Nanobody mutations at the surface of a PIN domain-containing protein

A tyrosine stands out as the only aromatic residue in a largely helical site on the target, a PIN domain-containing protein from Rickettsiaceae. Leucines, isoleucines and charged side chains make up most of the rest. The binder is a nanobody (VHH).

Target sequence: MQQKNKSLLKSEHILLDTSEVITLLKKETGYKLIEEIIANSSISSVNLSELVSVLVRTNIPMHEIDKIITDIVPTIIPFSKEIAIEAGKLTSFTKQYGLSLGDRACIATGMYHNMIIYTTDKIWAELKIKDANIKLIR

Starting nanobody: QVQLVESGGGLVQPGGSLRLSCAASGFDFADALSIWVRQAPGKGPEWIAYILPTGHTWRDDSTKGRFTISRDNAKNTLYLQMTSLKPEDTALYYCARYSLGGDDSDYRGPGTQVTVSS

This is the structural model for those sequences.
């Protein structure tokens, strides 16, 4: 018997992947929607790592990178054992479409916490992953 | 060529106010991560405020809300409004620009001196 009913999901729990934060920082197409929602949004700690990896290629000092991320992204969700297992279960379904560990970690995080997952990658929306609430930013 | 020129520094009494300006040519502040940095003698550089291309601003907690960054895109000028100045704010203040796209070098100006002394 399923203990949690999806009809009780609150739609204001928003999860972003790394590309959405980058879209905002660079003012790329779709940034205005992200700007509206980011104050109430979270990212997975795996996506935090990816974001840092992008920013270290700039000349921004490391401790300033940390401050920028902390200022822009209000909530980081840890990549727990439970979420890691769910991310692993997604492998066979997502592997042929080129989704990375970071992508599966983001999706699994959103599934585990009943969050709305925003992405710029239309493949995520097209996959129709069961129990994942994925919205495309375009 | 990219150029950044600060102005508005000087000697001011504690509790005073200053407005620093940074005029840019060769790029648009509207398209870059723009920052005010200060460096006191014998200390490392300290980022005190930034503004994103979107217009979102941040300021370091160390200023306790006394400093406000802003931008006038029509004049391509970055500002730092400083109030309630303290001797601890004495430093060389310079503006800087960082590309988030990764293909350009970062730029900074020569700075303007702020001295807060009774």
């Amino acid at each position: 018997m399923q203990q949690k009913n999806k009809s009780l999901l609150k739609s204001e729990h928003i999860l972003l992947d790394t590309s959405e934060v980058i879209t905002l920082l660079k003012k790329e197409t779709g940034y205005k929607l992200i700007e509206e929602i980011i104050a109430n949004s979270s990212i997975s700690s795996v996506n935090l790592s990816e974001l840092v990896s992008v920013l270290v290629r700039t000349n921004i000092p490391m401790h300033e990178i940390d401050k920028i991320i902390t200022d822009i992204v209000p909530t980081i969700i840890p990549f727990s054992k439970e979420i890691a297992i769910e991310a692993g279960k997604l492998t066979s379904f997502t592997k042929q479409y080129g989704l990375s560990l970071g992508d599966r970690a983001c999706i699994a995080t959103g599934m585990y916490h009943n969050m709305i997952i925003y992405t710029t990658d239309k493949i995520w929306a097209e996959l129709k992953i069961k129990d994942a609430n994925i919205k495309l930013i375009r | 060529q990219v150029q950044l020129v600060e102005s508005g520094g000087g000697l001011v009494q504690p509790g005073g106010s200053l407005r620093l300006s940074c005029a840019a040519s060769g790029f648009d502040f509207a398209d870059a991560l723009s920052i005010w940095v200060r460096q006191a003698p014998g200390k490392g550089p300290e980022w005190i405020a930034y503004i994103l291309p979107t217009g979102h601003t941040w300021r370091d907690d160390s200023t306790k809300g006394r400093f406000t960054i802003s931008r006038d895109n029509a004049k391509n000028t970055l500002y730092l409004q400083m109030t309630s100045l303290k001797p601890e704010d004495t430093a060389l203040y310079y503006c800087a620009r960082y590309s988030l796209g990764g293909d350009d070098s970062d730029y900074r100006g020569p700075g303007t001196q702020v001295t807060v002394s009774s």

The structures here are computed models, so every effect on binding is predicted rather than measured. Numbering is sequential along each chain, with no antibody scheme. Each candidate mutates the running best, which is initially the starting nanobody.

1. Binder L52, in CDR2, rests against target L25 and I72. What does L52F do to the starting nanobody? Prediction: The candidate is predicted to bind worse and is set aside. It yields no reliable model of the complex, so a poor fit for the larger ring in these surroundings is only a guess.

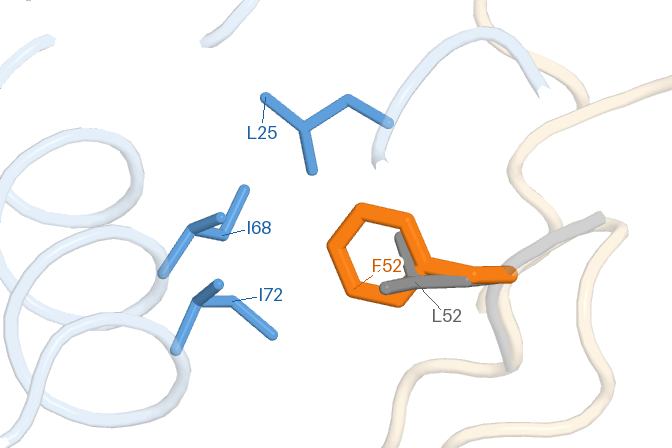
L52F is laid onto the earlier pose, with the old side chain gray, the new one orange and target L25, I68 and I72 blue. Throughout, dashed lines are the polar contacts of just the one model drawn; the description keeps to bonds found in a majority of the models.

2. Binder P53 contacts target K27, S99 grazes target T58, and L100 meets target L25. How does P53Q+S99R+L100I fare? Prediction: The combination is predicted to be deleterious and is dropped. Its placement on the target is uncertain. Losing proline's rigidity, adding a long cation or moving a side-chain branch could each be responsible.

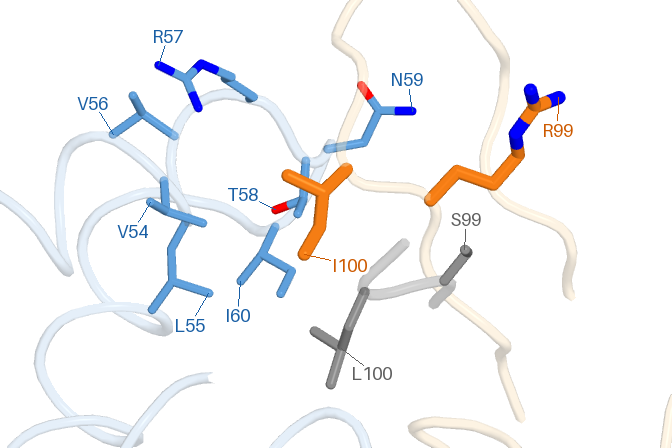
L100I and S99R are overlaid on the earlier pose near target L55, T58, N59 and I60.

3. Binder T54, in CDR2, lies against target L24 and Y31. What follows from T54F? Prediction: This candidate is predicted to bind far better and becomes the running best. F54 keeps those contacts and also reaches target K27 and E35, probably covering nonpolar surface that threonine is too short to bury. Target K27 gains a hydrogen bond to the binder's A30 backbone and a salt bridge to its D31, while binder D106 stops packing against target N59.

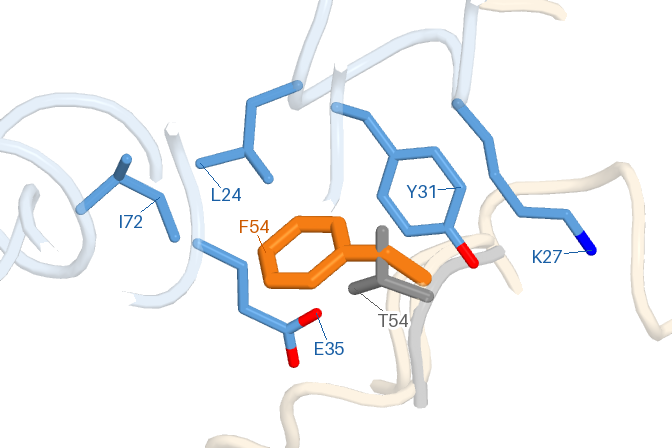
T54F is shown with target L24, K27, Y31 and E35.

4. In CDR3, binder L100 touches target L25. What happens with L100V? Prediction: The mutation is predicted to be deleterious, so leucine stays. V100 contacts target L25 and K26, but binder D31 loses its salt bridge to target K27. The shorter, beta-branched valine may fit less snugly, though the local contacts do not show this.

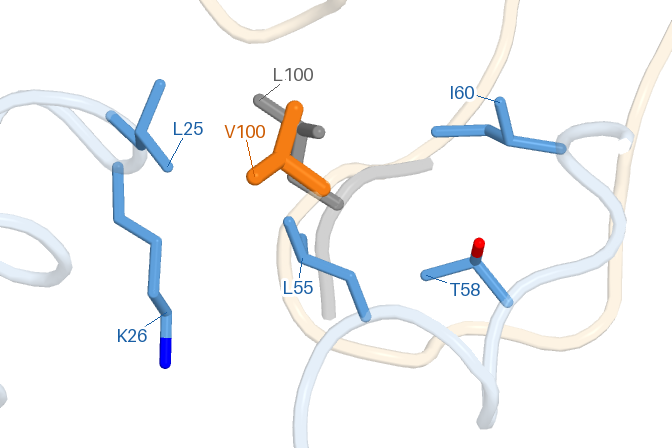
L100V appears beside target L25, K26, L55, T58 and I60.

5. Binder F54 sits among target L24, K27, Y31 and E35, W58 lies along target K67 and D71, and D106 hydrogen-bonds to target N59. What is the effect of F54Q+W58Y+D106T? Prediction: The candidate is predicted to bind far worse and is discarded. No dependable pose emerges. A polar amide replacing the ring at 54 is a plausible cause, but the other mutations may contribute.

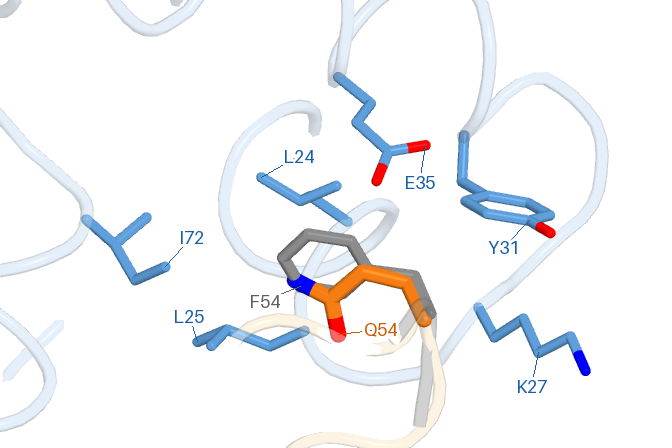
F54Q is shown among target L24, K27, Y31 and E35.

6. What does W58G do on its own, where the binder's CDR2 tryptophan meets target K67 and D71? Prediction: It is predicted to be strongly deleterious, and W58 is retained. Glycine only skims target D71, binder H56 loses its packing there, and binder A30 and D31 lose their bonds to target K27. The broad indole probably both covers the target helix and steadies neighboring contacts.

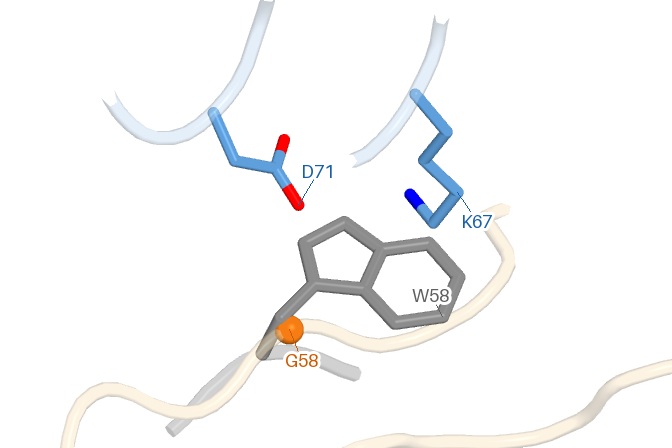
W58G is drawn with target K67 and D71.

7. Binder S99, in CDR3, only brushes target T58 and I60. How does S99F compare? Prediction: The mutation is predicted to be neutral and is not adopted. F99 makes just a glancing contact with target T58, suggesting that the ring buries little. The binder's D31 salt bridge to target K27 and D106 hydrogen bond to target N59 disappear without evident net cost.

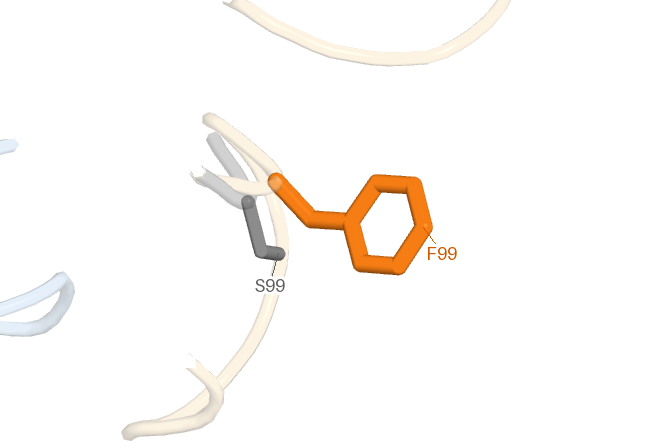
S99F is shown with no target residue close enough to be drawn.

8. Binder A30, in CDR1, hydrogen-bonds to target K27 through its backbone. What comes of A30E? Prediction: The candidate is predicted to bind about as well, leaving the running best unchanged. E30 forms a salt bridge with target K27 while binder D31 loses its own, so one acid apparently just replaces the other.

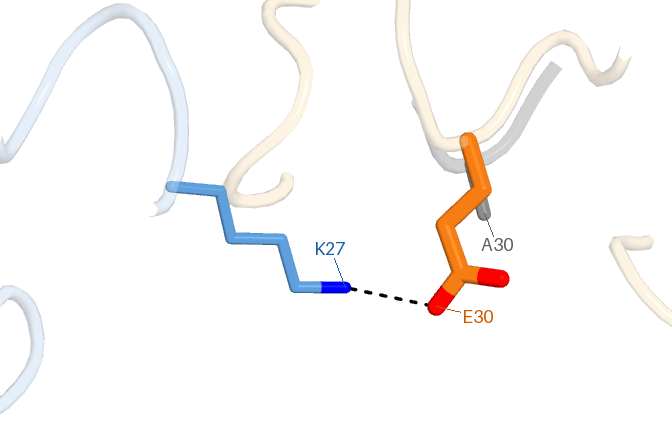
A30E appears next to target K27.

9. Binder D31 pairs with target K27, F54 occupies the patch around target Y31, and Y98 contacts target N59 and I60. How does D31Q+F54W+Y98H perform? Prediction: This set is predicted to bind far worse and is rejected. The complex cannot be modeled with confidence. A lost charge, an oversized ring at 54 and a smaller ring at 98 are all possible causes.

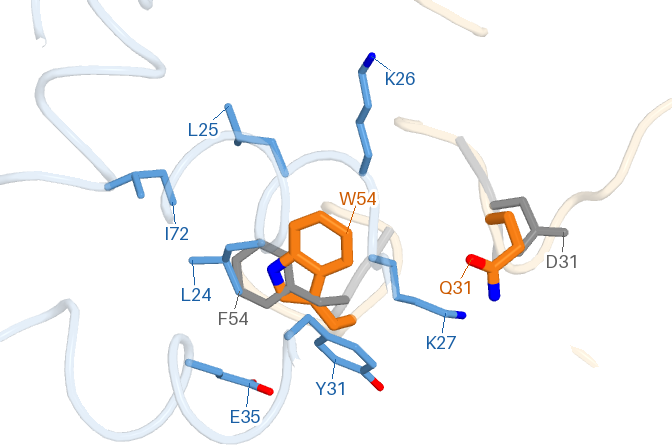
F54W and D31Q are laid onto the earlier pose near target L24, K27, Y31 and E35.

10. Binder F54 contacts target L24, K27, Y31 and E35, while G101 in CDR3 grazes target K26. What does F54T+G101D do? Prediction: The pair is predicted to be strongly deleterious and is dropped. D101 gains a salt bridge to target K26, but T54 falls short of target E35, and binder A30 and D31 release target K27. Given candidate 3, losing the ring probably outweighs any gain from the new charge pair.

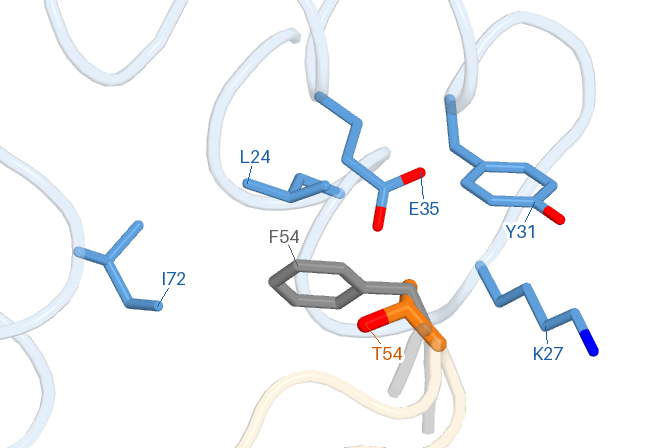
F54T is drawn beside target L24, K27, Y31 and E35.

11. Binder Y50, in CDR2, leans on target I68 and hydrogen-bonds to target D71, whereas G102 has no lasting target contact. What results from Y50F+G102Y? Prediction: The candidate is predicted to bind worse, so the running best stands. F50 still meets target I68 but lacks the hydroxyl that bonds to D71. That loss is the likelier cause, although Y102, also without stable target contact, could alter CDR3's shape.

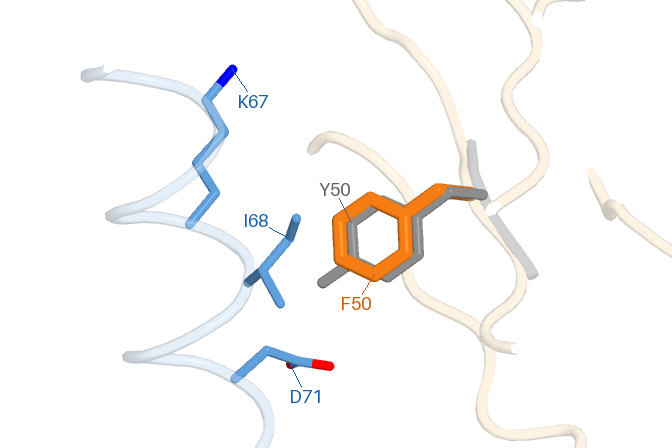
Y50F is shown with target K67, I68 and D71.

12. Binder F54 covers the target's Y31 patch, W58 its K67 and D71, and Y98 its N59 and I60. Where does F54Q+W58Y+Y98Q rank? Prediction: It is predicted to bind far worse and is not kept. There is no trustworthy pose to inspect. Shrinking or removing these aromatic rings together probably strips away packing, but their separate effects are unknown.

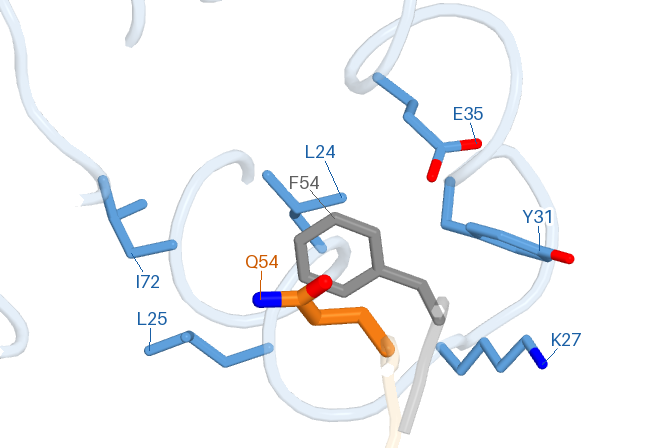
F54Q appears near target L24, L25, K27, Y31 and E35.

13. With binder F54 against target L24, K27, Y31 and E35, and D106 bonded to target N59, what does F54L+D106N bring? Prediction: The pair is predicted to be strongly deleterious and is set aside. Modeling gives no clear placement. Leucine is hydrophobic but may have an unsuitable reach or shape, and the lost charge at 106 could also matter.

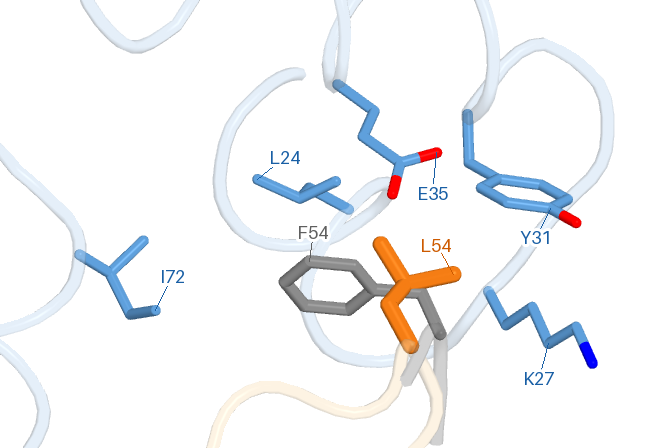
F54L is shown beside target L24, K27, Y31 and E35.

14. Binder L52 touches target L25 and I72, and D106, in CDR3, hydrogen-bonds to target N59. How does L52F+D106S fare? Prediction: The candidate is predicted to bind better and becomes the running best. F52 keeps the same partners, perhaps filling the space more fully, while S106 makes no persistent contact. Binder A30 and D31 let go of target K27, and Y98 of target N59. Since L52F alone is predicted to be deleterious in candidate 1, the gain may come from D106S or depend on having F54 nearby.

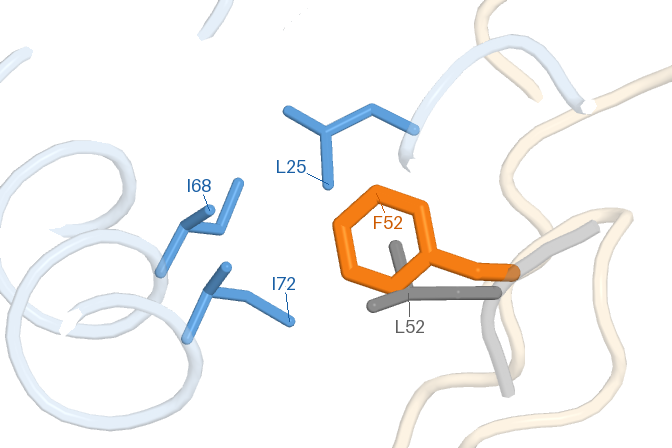
L52F is drawn with target L25, I68 and I72.

15. Binder F54 now contacts target L24, L25, K27, Y31 and E35, S99 has no regular partner, and the D104 backbone hydrogen-bonds to target N59. What is the effect of F54Y+S99F+D104G? Prediction: The combination is predicted to be beneficial and is carried forward. Y54 and G104 preserve those contacts, and F99 brushes target T58. Binder W47 and G101 gain backbone hydrogen bonds with target K67 and T58 respectively, Y98 regains target N59, and P53 leaves target K27. Glycine may let CDR3 settle closer, but no single mutation can be credited.

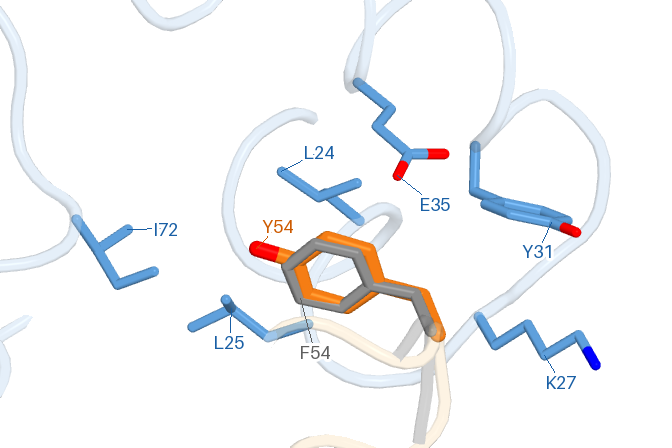
F54Y appears among target L24, L25, K27, Y31 and E35.

16. Binder Y54 nestles among target L24, L25, K27, Y31 and E35. What happens with Y54M? Prediction: The mutation is predicted to be neutral, and tyrosine stays. M54 keeps these contacts except for target E35. A long, flexible, nonpolar chain apparently serves as well as a ring here.

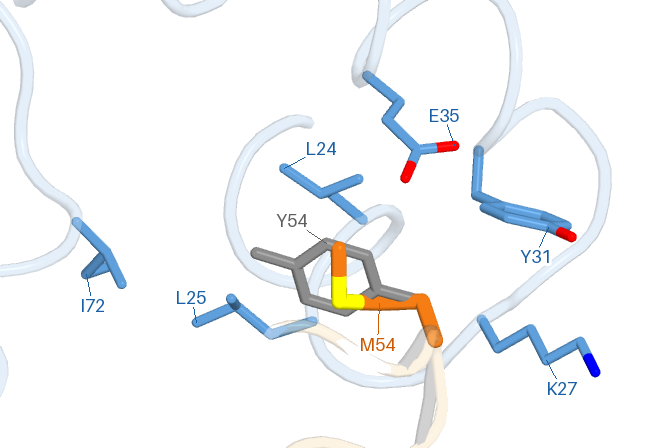
Y54M is shown with target L24, L25, K27, Y31 and E35.

The best design overall is candidate 15. It differs from the start by L52F+T54Y+S99F+D104G+D106S and is predicted to bind far better.

Final nanobody: QVQLVESGGGLVQPGGSLRLSCAASGFDFADALSIWVRQAPGKGPEWIAYIFPYGHTWRDDSTKGRFTISRDNAKNTLYLQMTSLKPEDTALYYCARYFLGGDGSSYRGPGTQVTVSS

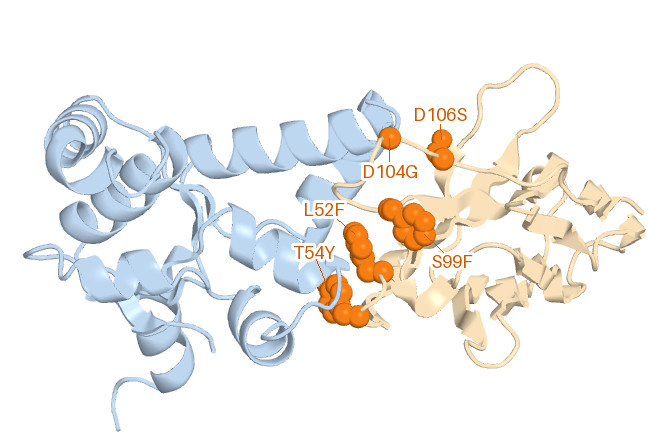
The whole final complex is shown with the target pale blue, the binder pale orange and the side chains that differ from the start as orange spheres.

For this target, the predictions favor a largely aromatic binder face centered on CDR2. Binder position 54 does best with phenylalanine, tyrosine or methionine against target L24, K27 and Y31. The models also favor tryptophan at 58 over target K67 and D71, and probably a tyrosine hydroxyl at 50, which joins binder H56 in bonding to D71. Position 52 offers a hydrophobic side chain to target L25 and I72, with the choice of leucine or phenylalanine apparently depending on other mutations.

Beyond CDR2, binder W47 and Y98 cover the surface around target I60, and leucine is preferred to valine at binder 100. The backbones of binder G101 and G104 supply hydrogen bonds to target T58 and N59.

The predictions argue against threonine at binder 54 and glycine at 58. Glutamine, leucine and tryptophan at 54 are also suspect, though they appear only alongside other mutations. New salt bridges to target K26 or K27 bring no net predicted gain in these candidates, so the models favor keeping close nonpolar packing over trading it for charge pairs.